# A nanobody against the histidine face of an Hpt domain

A lone histidine stands out on the helical face where this nanobody is modelled to sit. The target is an Hpt domain-containing protein from Verrucomicrobiota, and such domains typically relay a phosphoryl group through a conserved histidine. Every structure and every verdict on binding here comes from computation, not from experiment.

Target sequence: MSTDTPIDPEAIENLRALNPDDDDAFLKDIIGIFLEDTPQRIAELKQCLVSYDQPKFTRAAHSIKGSASNLGASLVRSVAEQIEHQSRNSGLGEMEPFIQKLESEFAVAKAELDRIAGL

Starting nanobody: EVQLVESGGGLVQAGGSLRLSCAASGFTFLYYVMDWYRQAPGKQRVVVASINLGGAPDYSNSVKGRFTISRDNAKNTVYLQMNSLKPEDTAVYYCAALPISGVGEDYDYWGQGTQVTVSS

The predicted pose of the binder on its target:
């Protein structure tokens, strides 16, 4: 039933390994940053569609991909990667469904990260 | 003040190797995804390698298998080992730090770049 987790546990253990005796303080800090910043980056993607700012759009997608990779939010990372590659290669057409998918996957990742961080 | 200083570029024959370094200061290095970008003459700057906080790398298809990104958190330094170099790898290479900590008002921090020239 839960074989496809929204958060790859190996990524979480890699972060724990950086500060193994801190009661997950570093891990919780990284989770908090991701949860606060990702909605801001998604808002930036939407703003760039209105302003037709392709380079900034692509950079925002790249940033979401990187931050999702830290926490093993593999589906968020995968959608962000698709957005990054498509915007770089083909412009900003038809991006709204991809952004909606990104929001949906972020909500799923957030629920699991809240559980991991004890929020 | 934030600084990213690239070094290790130069002229090399095709098939050769170079190792780039990027020394970082002015921010908490452990909290940043680190990237290498390159900009070939007349082209846009594109990412070729990234390394996340946990040390997991990601590569563009054009460099996968030939380039290796690594980071040394104790030295605040990121590296790019470039093997089997091709003339199409000729570019200015930039180190970048992705701002995932704090507020969203800052964009990536960038170095000044280091030139890599691969002759045939």
């Amino acid at each position: 039933m839960s074989t496809d987790t929204p958060i790859d546990p190996e990524a979480i253990e890699n972060l724990r390994a950086l500060n193994p005796d801190d009661d997950d303080a570093f891990l919780k800090d990284i989770i908090g940053i991701f949860l606060e910043d990702t909605p801001q980056r998604i808002a930036e993607l939407k703003q760039c569609l209105v302003s037709y700012d392709q380079p900034k759009f692509t950079r925002a997608a790249h940033s979401i991909k990187g931050s999702a990779s830290n926490l093993g939010a593999s589906l968020v990372r995968s959608v962000a990667e698709q957005i990054e590659h498509q915007s770089r290669n083909s412009g900003l057409g038809e991006m709204e469904p991809f952004i909606q998918k990104l929001e949906s996957e972020f909500a799923v990742a957030k629920a699991e990260l809240d559980r991991i961080a004890g929020l | 003040e934030v600084q990213l200083v690239e070094s290790g570029g130069g002229l090399v024959q095709a098939g050769g190797s170079l190792r780039l370094s990027c020394a970082a200061s002015g921010f908490t290095f452990l909290y940043y995804v680190m990237d290498w970008y390159r900009q070939a003459p007349g082209k846009q700057r594109v990412v070729v390698a990234s390394i996340n906080l946990g040390g997991a790398p990601d590569y563009s298809n054009s460099v996968k298998g030939r380039f290796t990104i690594s980071r040394d958190n104790a030295k605040n330094t990121v590296y790019l080992q470039m093997n089997s170099l091709k003339p199409e790898d000729t570019a200015v290479y930039y180190c970048a730090a992705l701002p995932i900590s704090g507020v969203g008002e800052d964009y990536d921090y960038w170095g000044q770049g280091t030139q890599v020239t691969v002759s045939s």

Numbering runs sequentially along each chain and follows no antibody scheme. At the start, the target's His62 meets binder Asp35 and Val47. Binder Leu30, Tyr31 and Leu53 cover a hydrophobic patch formed by target Leu18, Phe26, Ile30 and Ile33, while CDR3 reaches target Arg41, Arg59 and Ser63. Each mutant carries one replacement in the binder and is compared with the working design, meaning the best so far.

## 1. Asp108Tyr

Asp108Tyr, in CDR3, leaves the modelled interaction about as strong as before. The aspartate forms a salt bridge with target Arg59, whereas tyrosine lies against that arginine and hydrogen-bonds to its backbone and to target Ser63. The loop gains backbone hydrogen bonds to target Arg41 and Glu44, but CDR1 loses packing against target Asp29 and Gly66. Gains and losses appear to cancel, and the starting nanobody remains the working design.

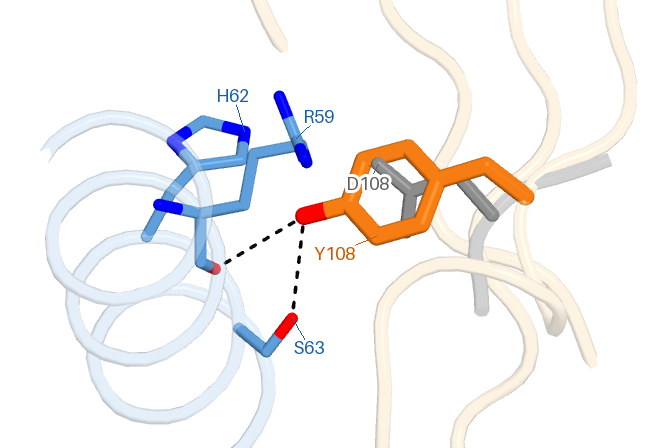
Asp108Tyr, with the old side chain in gray, the new one in orange, and target Arg59, His62 and Ser63 in blue. Here and below, any dashes link polar atoms that lie close in one sampled model; the discussion ignores those that don't recur across predictions.

## 2. Gly54Asn

With Gly54Asn in CDR2, the modelled interaction gets weaker. Glycine only grazes target Asn14 and Leu15, while asparagine rests on Leu15 and hydrogen-bonds to the backbone of target Asn70. These added contacts do not explain the decline. The loop may need a backbone shape that glycine adopts more easily, and Gly54 stays.

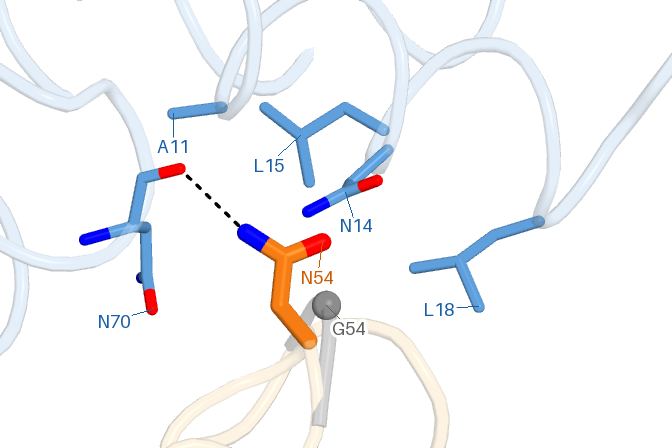
Gly54Asn beside target Ala11, Asn14, Leu15, Leu18 and Asn70.

## 3. Asp35Ile

The CDR1 replacement Asp35Ile makes the modelled interaction far weaker. Aspartate touches target His62 and hydrogen-bonds to it, but isoleucine, whose side chain cannot hydrogen-bond, finds no lasting partner. Binder Val33 and Val47 also lose their hold on target Gly66 and His62 respectively, and the salt bridge from binder Asp58 to target Lys65 disappears. Such widespread losses suggest that Asp35 helps seat the whole nanobody, and it is retained.

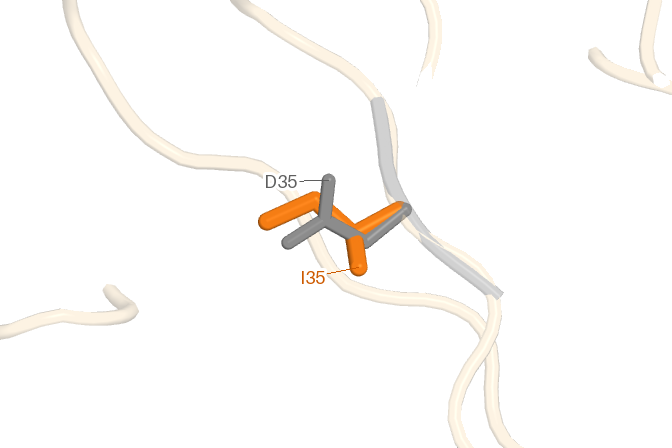
Asp35Ile, with the old binder laid onto the new pose and no target residue close enough to be drawn.

## 4. Asp35Tyr

Asp35Tyr, at the same position, weakens the modelled interaction. Tyrosine still hydrogen-bonds to target His62 but lacks the aspartate's packing there. Binder Val33 and Val47 again lose their contacts, and binder Asn52 loses its bond to the backbone of target Ser69, although binder Ile100 reaches target Ile30. A hydrogen bond alone seems insufficient, so the short reach or charge of aspartate probably matters too. The mutant is set aside.

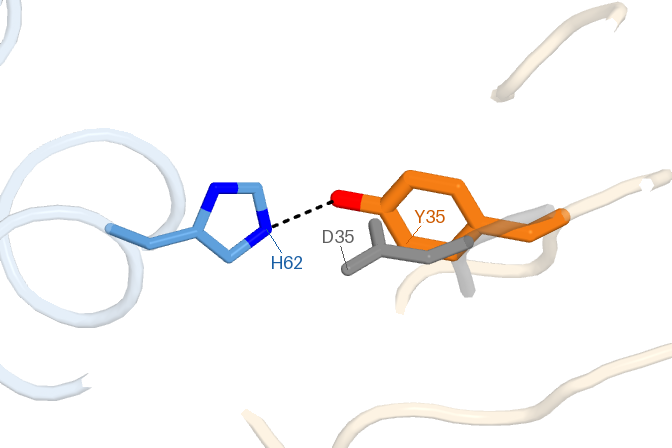
Asp35Tyr next to target His62.

## 5. Leu98Asp

The modelled interaction gets stronger with Leu98Asp in CDR3. Leucine simply leans on target Ser63, while aspartate keeps that contact and adds a hydrogen bond to the serine. Further along the loop, binder Ile100 settles against target Ile30. A carboxylate plausibly suits this polar, arginine-flanked spot better than a hydrocarbon does. Asp98 enters the working design.

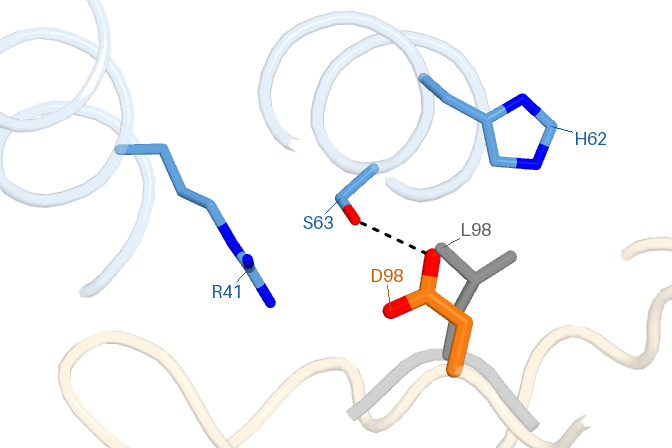
Leu98Asp among target Arg41, His62 and Ser63.

## 6. Asp35Ser

Asp35Ser, in CDR1 of the updated working design, leaves the modelled interaction much weaker. Serine keeps neither the hydrogen bond nor the packing with target His62, and binder Leu30, Val33 and Val47 lose their respective contacts with target Leu18, Gly66 and His62. Though polar, serine is probably too short to stand in for the carboxylate. Aspartate, which stays, has now outperformed a hydrophobic, an aromatic and a small polar side chain.

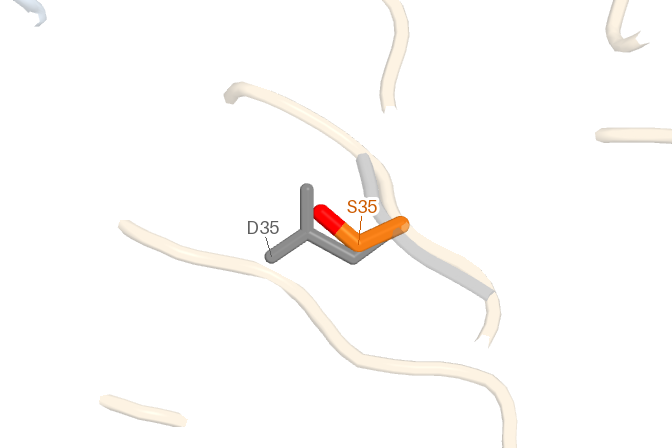
Asp35Ser, with the old binder superimposed on the new pose and no target residue near enough to show.

## 7. Val103Asp

Val103Asp in CDR3 makes little difference to the modelled interaction. Valine lies against target Gln40 and Arg41, whereas aspartate makes no stable contact, and the backbone hydrogen bond from binder Pro99 to Arg41 is lost. The contacts do not explain why this costs so little. An acid placed near an arginine evidently need not pair with it. Val103 remains.

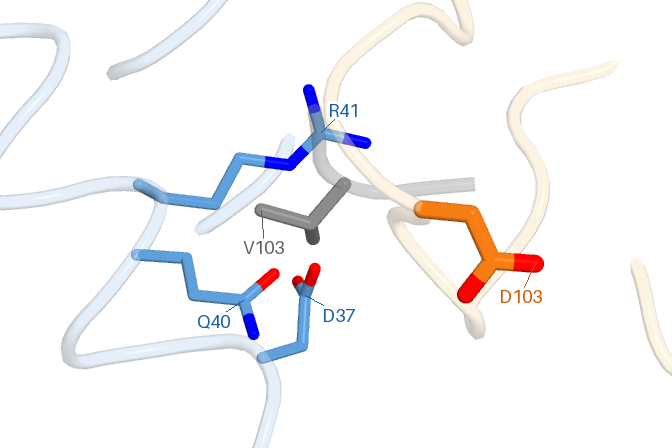
Val103Asp with target Asp37, Gln40 and Arg41.

## 8. Asp108Tyr

Asp108Tyr, now made in a CDR3 that carries Asp98, strengthens the modelled interaction. The salt bridge with target Arg59 gives way to packing, for which a flat ring and an arginine are well matched. The same replacement is neutral in mutant 1, and the two backgrounds differ only by Leu98Asp. Perhaps the new acid makes the charge at position 108 dispensable, though the contacts do not establish this. Tyr108 is carried forward.

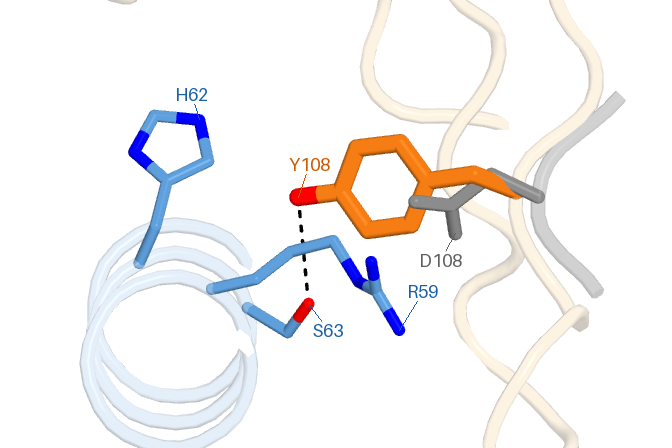
Asp108Tyr alongside target Arg59, His62 and Ser63.

## 9. Tyr107Lys

After Tyr107Lys in CDR3, the modelled interaction is essentially unchanged. Neither side chain engages the target consistently, which probably explains why exchanging a ring for a positive charge has so little effect. The working design keeps Tyr107.

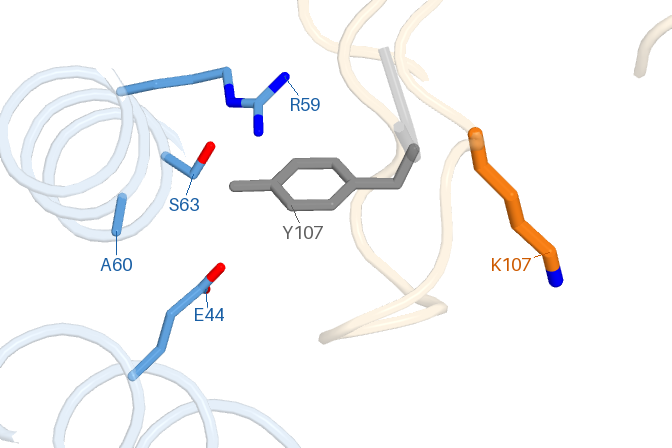
Tyr107Lys with target Glu44, Arg59, Ala60 and Ser63.

## 10. Asn52Asp

The modelled interaction holds steady with Asn52Asp in CDR2. Asparagine hydrogen-bonds to both the side chain and the backbone of target Ser69 and touches target Asn70. Aspartate keeps the side-chain bond and sits against both residues, but it loses the backbone bond, as might be expected without an amide donor. The added packing may compensate. Asn52 is kept.

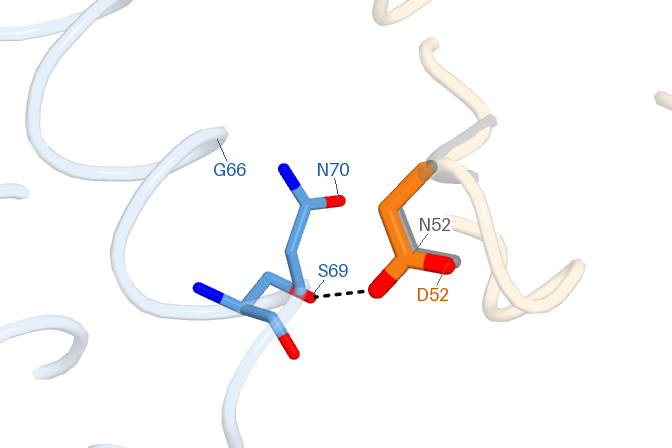
Asn52Asp near target Gly66, Ser69 and Asn70.

## 11. Leu53Tyr

Leu53Tyr, at the next CDR2 position, weakens the modelled interaction sharply. Leucine nestles against target Ile30 and Asn70, with its backbone hydrogen-bonded to the latter. Tyrosine gives up all of this for a contact with target Leu18, and binder Asn52 loses its bond to the backbone of target Ser69. The ring is probably too bulky for the space and displaces the loop. Leu53 stays in place.

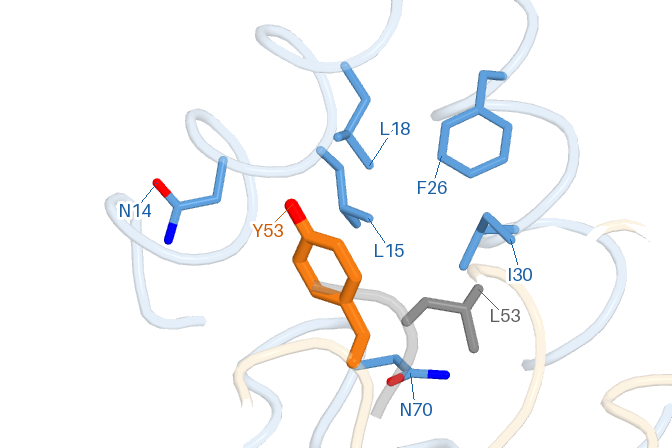
Leu53Tyr amid target Asn14, Leu15, Leu18, Phe26, Ile30 and Asn70.

## 12. Leu30Tyr

In CDR1, Leu30Tyr yields a modelled interaction of similar strength. Leucine touches target Leu18 and Phe26, while tyrosine touches only Phe26, and binder Ile100 comes away from target Ile30. Contact between the aromatic rings may offset those losses. This part of the hydrophobic patch seems more forgiving than the part under binder Leu53, but the replacement is not adopted.

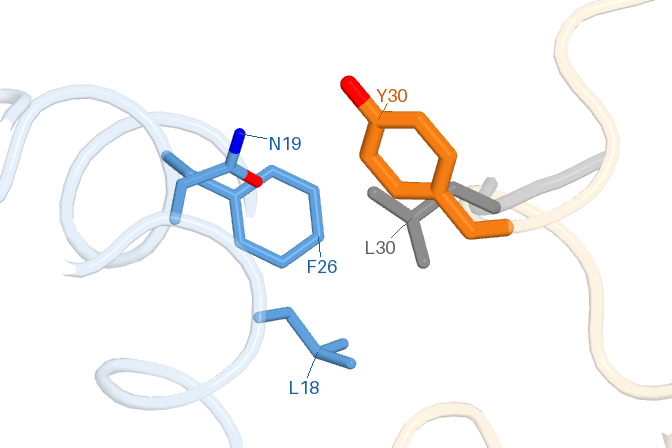
Leu30Tyr beside target Leu18, Asn19 and Phe26.

## 13. Tyr108Leu

Tyr108Leu in CDR3 produces a weaker modelled interaction. Both side chains rest on target Arg59, so the identity of the partner does not account for the difference. A broad aromatic face likely fits the planar guanidinium group better than a branched aliphatic chain can, possibly through cation–π attraction. The working design retains Tyr108.

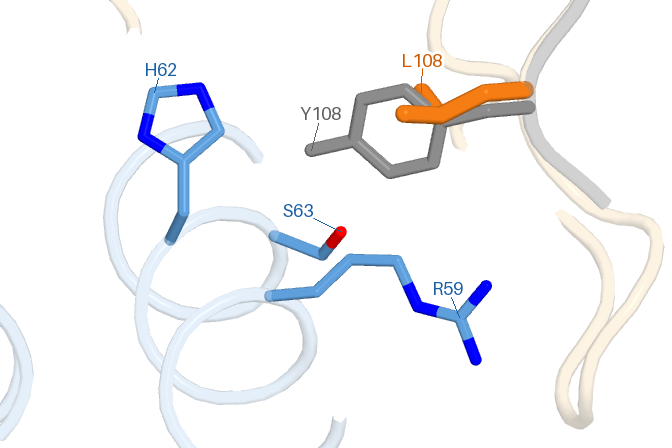
Tyr108Leu with target Arg59, His62 and Ser63.

## 14. Val33Asn

With Val33Asn in CDR1, the modelled interaction becomes stronger. Valine merely sits over target Gly66, whereas asparagine hydrogen-bonds to that glycine's backbone and to target Asn70. A glycine leaves the backbone of its helix accessible, and a small amide that can both donate and accept hydrogen bonds seems well suited to the opening. Asn33 joins the working design.

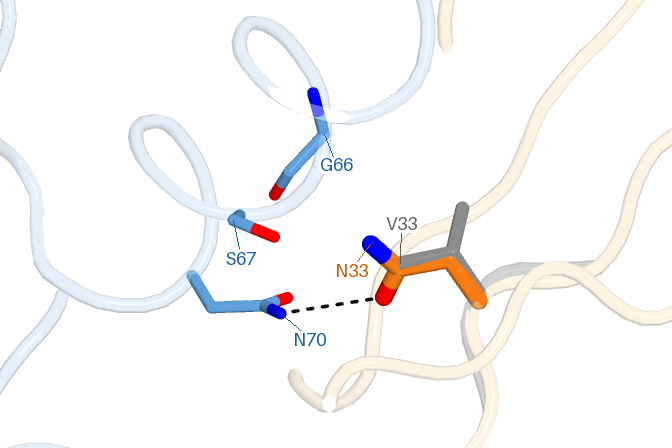
Val33Asn next to target Gly66, Ser67 and Asn70.

## 15. Gly102Glu

Gly102Glu in CDR3 has no clear effect on the modelled interaction. The glycine backbone hydrogen-bonds to target Asp37 and Arg41. Glutamate keeps only the backbone bond to Arg41 and forms no salt bridge, while binder Glu105 gains a contact with target Lys56. The trade appears roughly even, and Gly102 is retained.

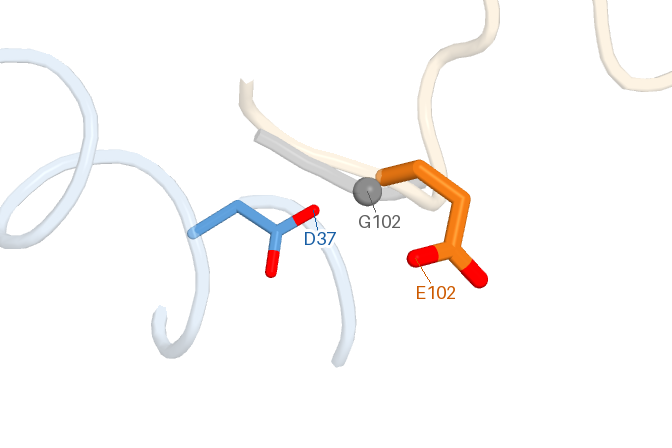
Gly102Glu near target Asp37.

## 16. Ser50Leu

Ser50Leu, in CDR2, leaves the modelled interaction much as it is. Serine hydrogen-bonds to target His62, and leucine presses against the histidine instead. Packing can apparently substitute for a polar contact at this position, but it brings no gain, and Ser50 stays.

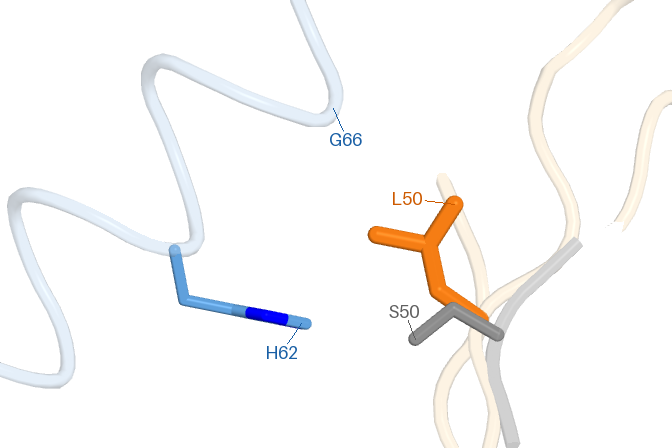
Ser50Leu beside target His62 and Gly66.

## The resulting design

The best design overall is mutant 14, which combines Val33Asn, Leu98Asp and Asp108Tyr. Its modelled interaction is far stronger than that of the starting nanobody, and its interface is predicted with confidence.

Final nanobody: EVQLVESGGGLVQAGGSLRLSCAASGFTFLYYNMDWYRQAPGKQRVVVASINLGGAPDYSNSVKGRFTISRDNAKNTVYLQMNSLKPEDTAVYYCAADPISGVGEDYYYWGQGTQVTVSS

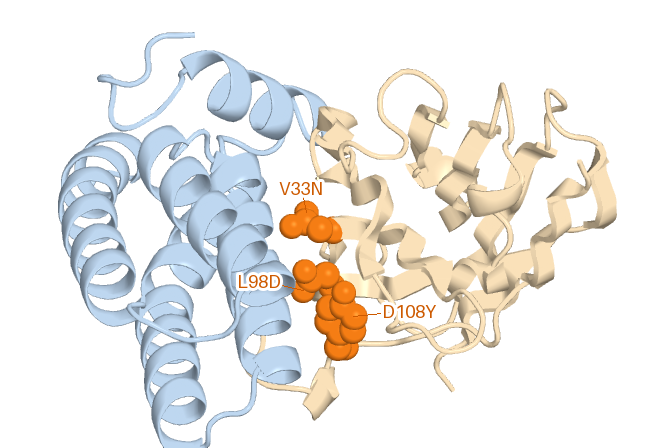
The whole final complex, with the target in pale blue, the binder in pale orange, and the side chains that differ from the start as orange spheres.

## What this target wants from a binder

Along the target helix that carries His62, the predictions favor short polar side chains that reach a definite partner: binder Asp35 for target His62, binder Asp98 for target Ser63, and binder Asn33 for target Gly66 and Asn70. Against target Arg59 they favor tyrosine at binder position 108, at least when Asp98 is present.

On the hydrophobic patch, they favor leucine at binder position 53 and accept leucine or tyrosine at position 30. Binder Tyr31 and Ile100 also cover this patch, and binder Asp58 pairs with target Lys65 and Arg77, but no mutant tests those positions.

The predictions argue most against giving up binder Asp35 or putting a bulky ring at position 53, and they also disfavor asparagine at 54 and leucine at 108. Binder positions 50, 52, 102, 103 and 107 each tolerate the one replacement tried, and added charges that find no new partner bring no predicted benefit.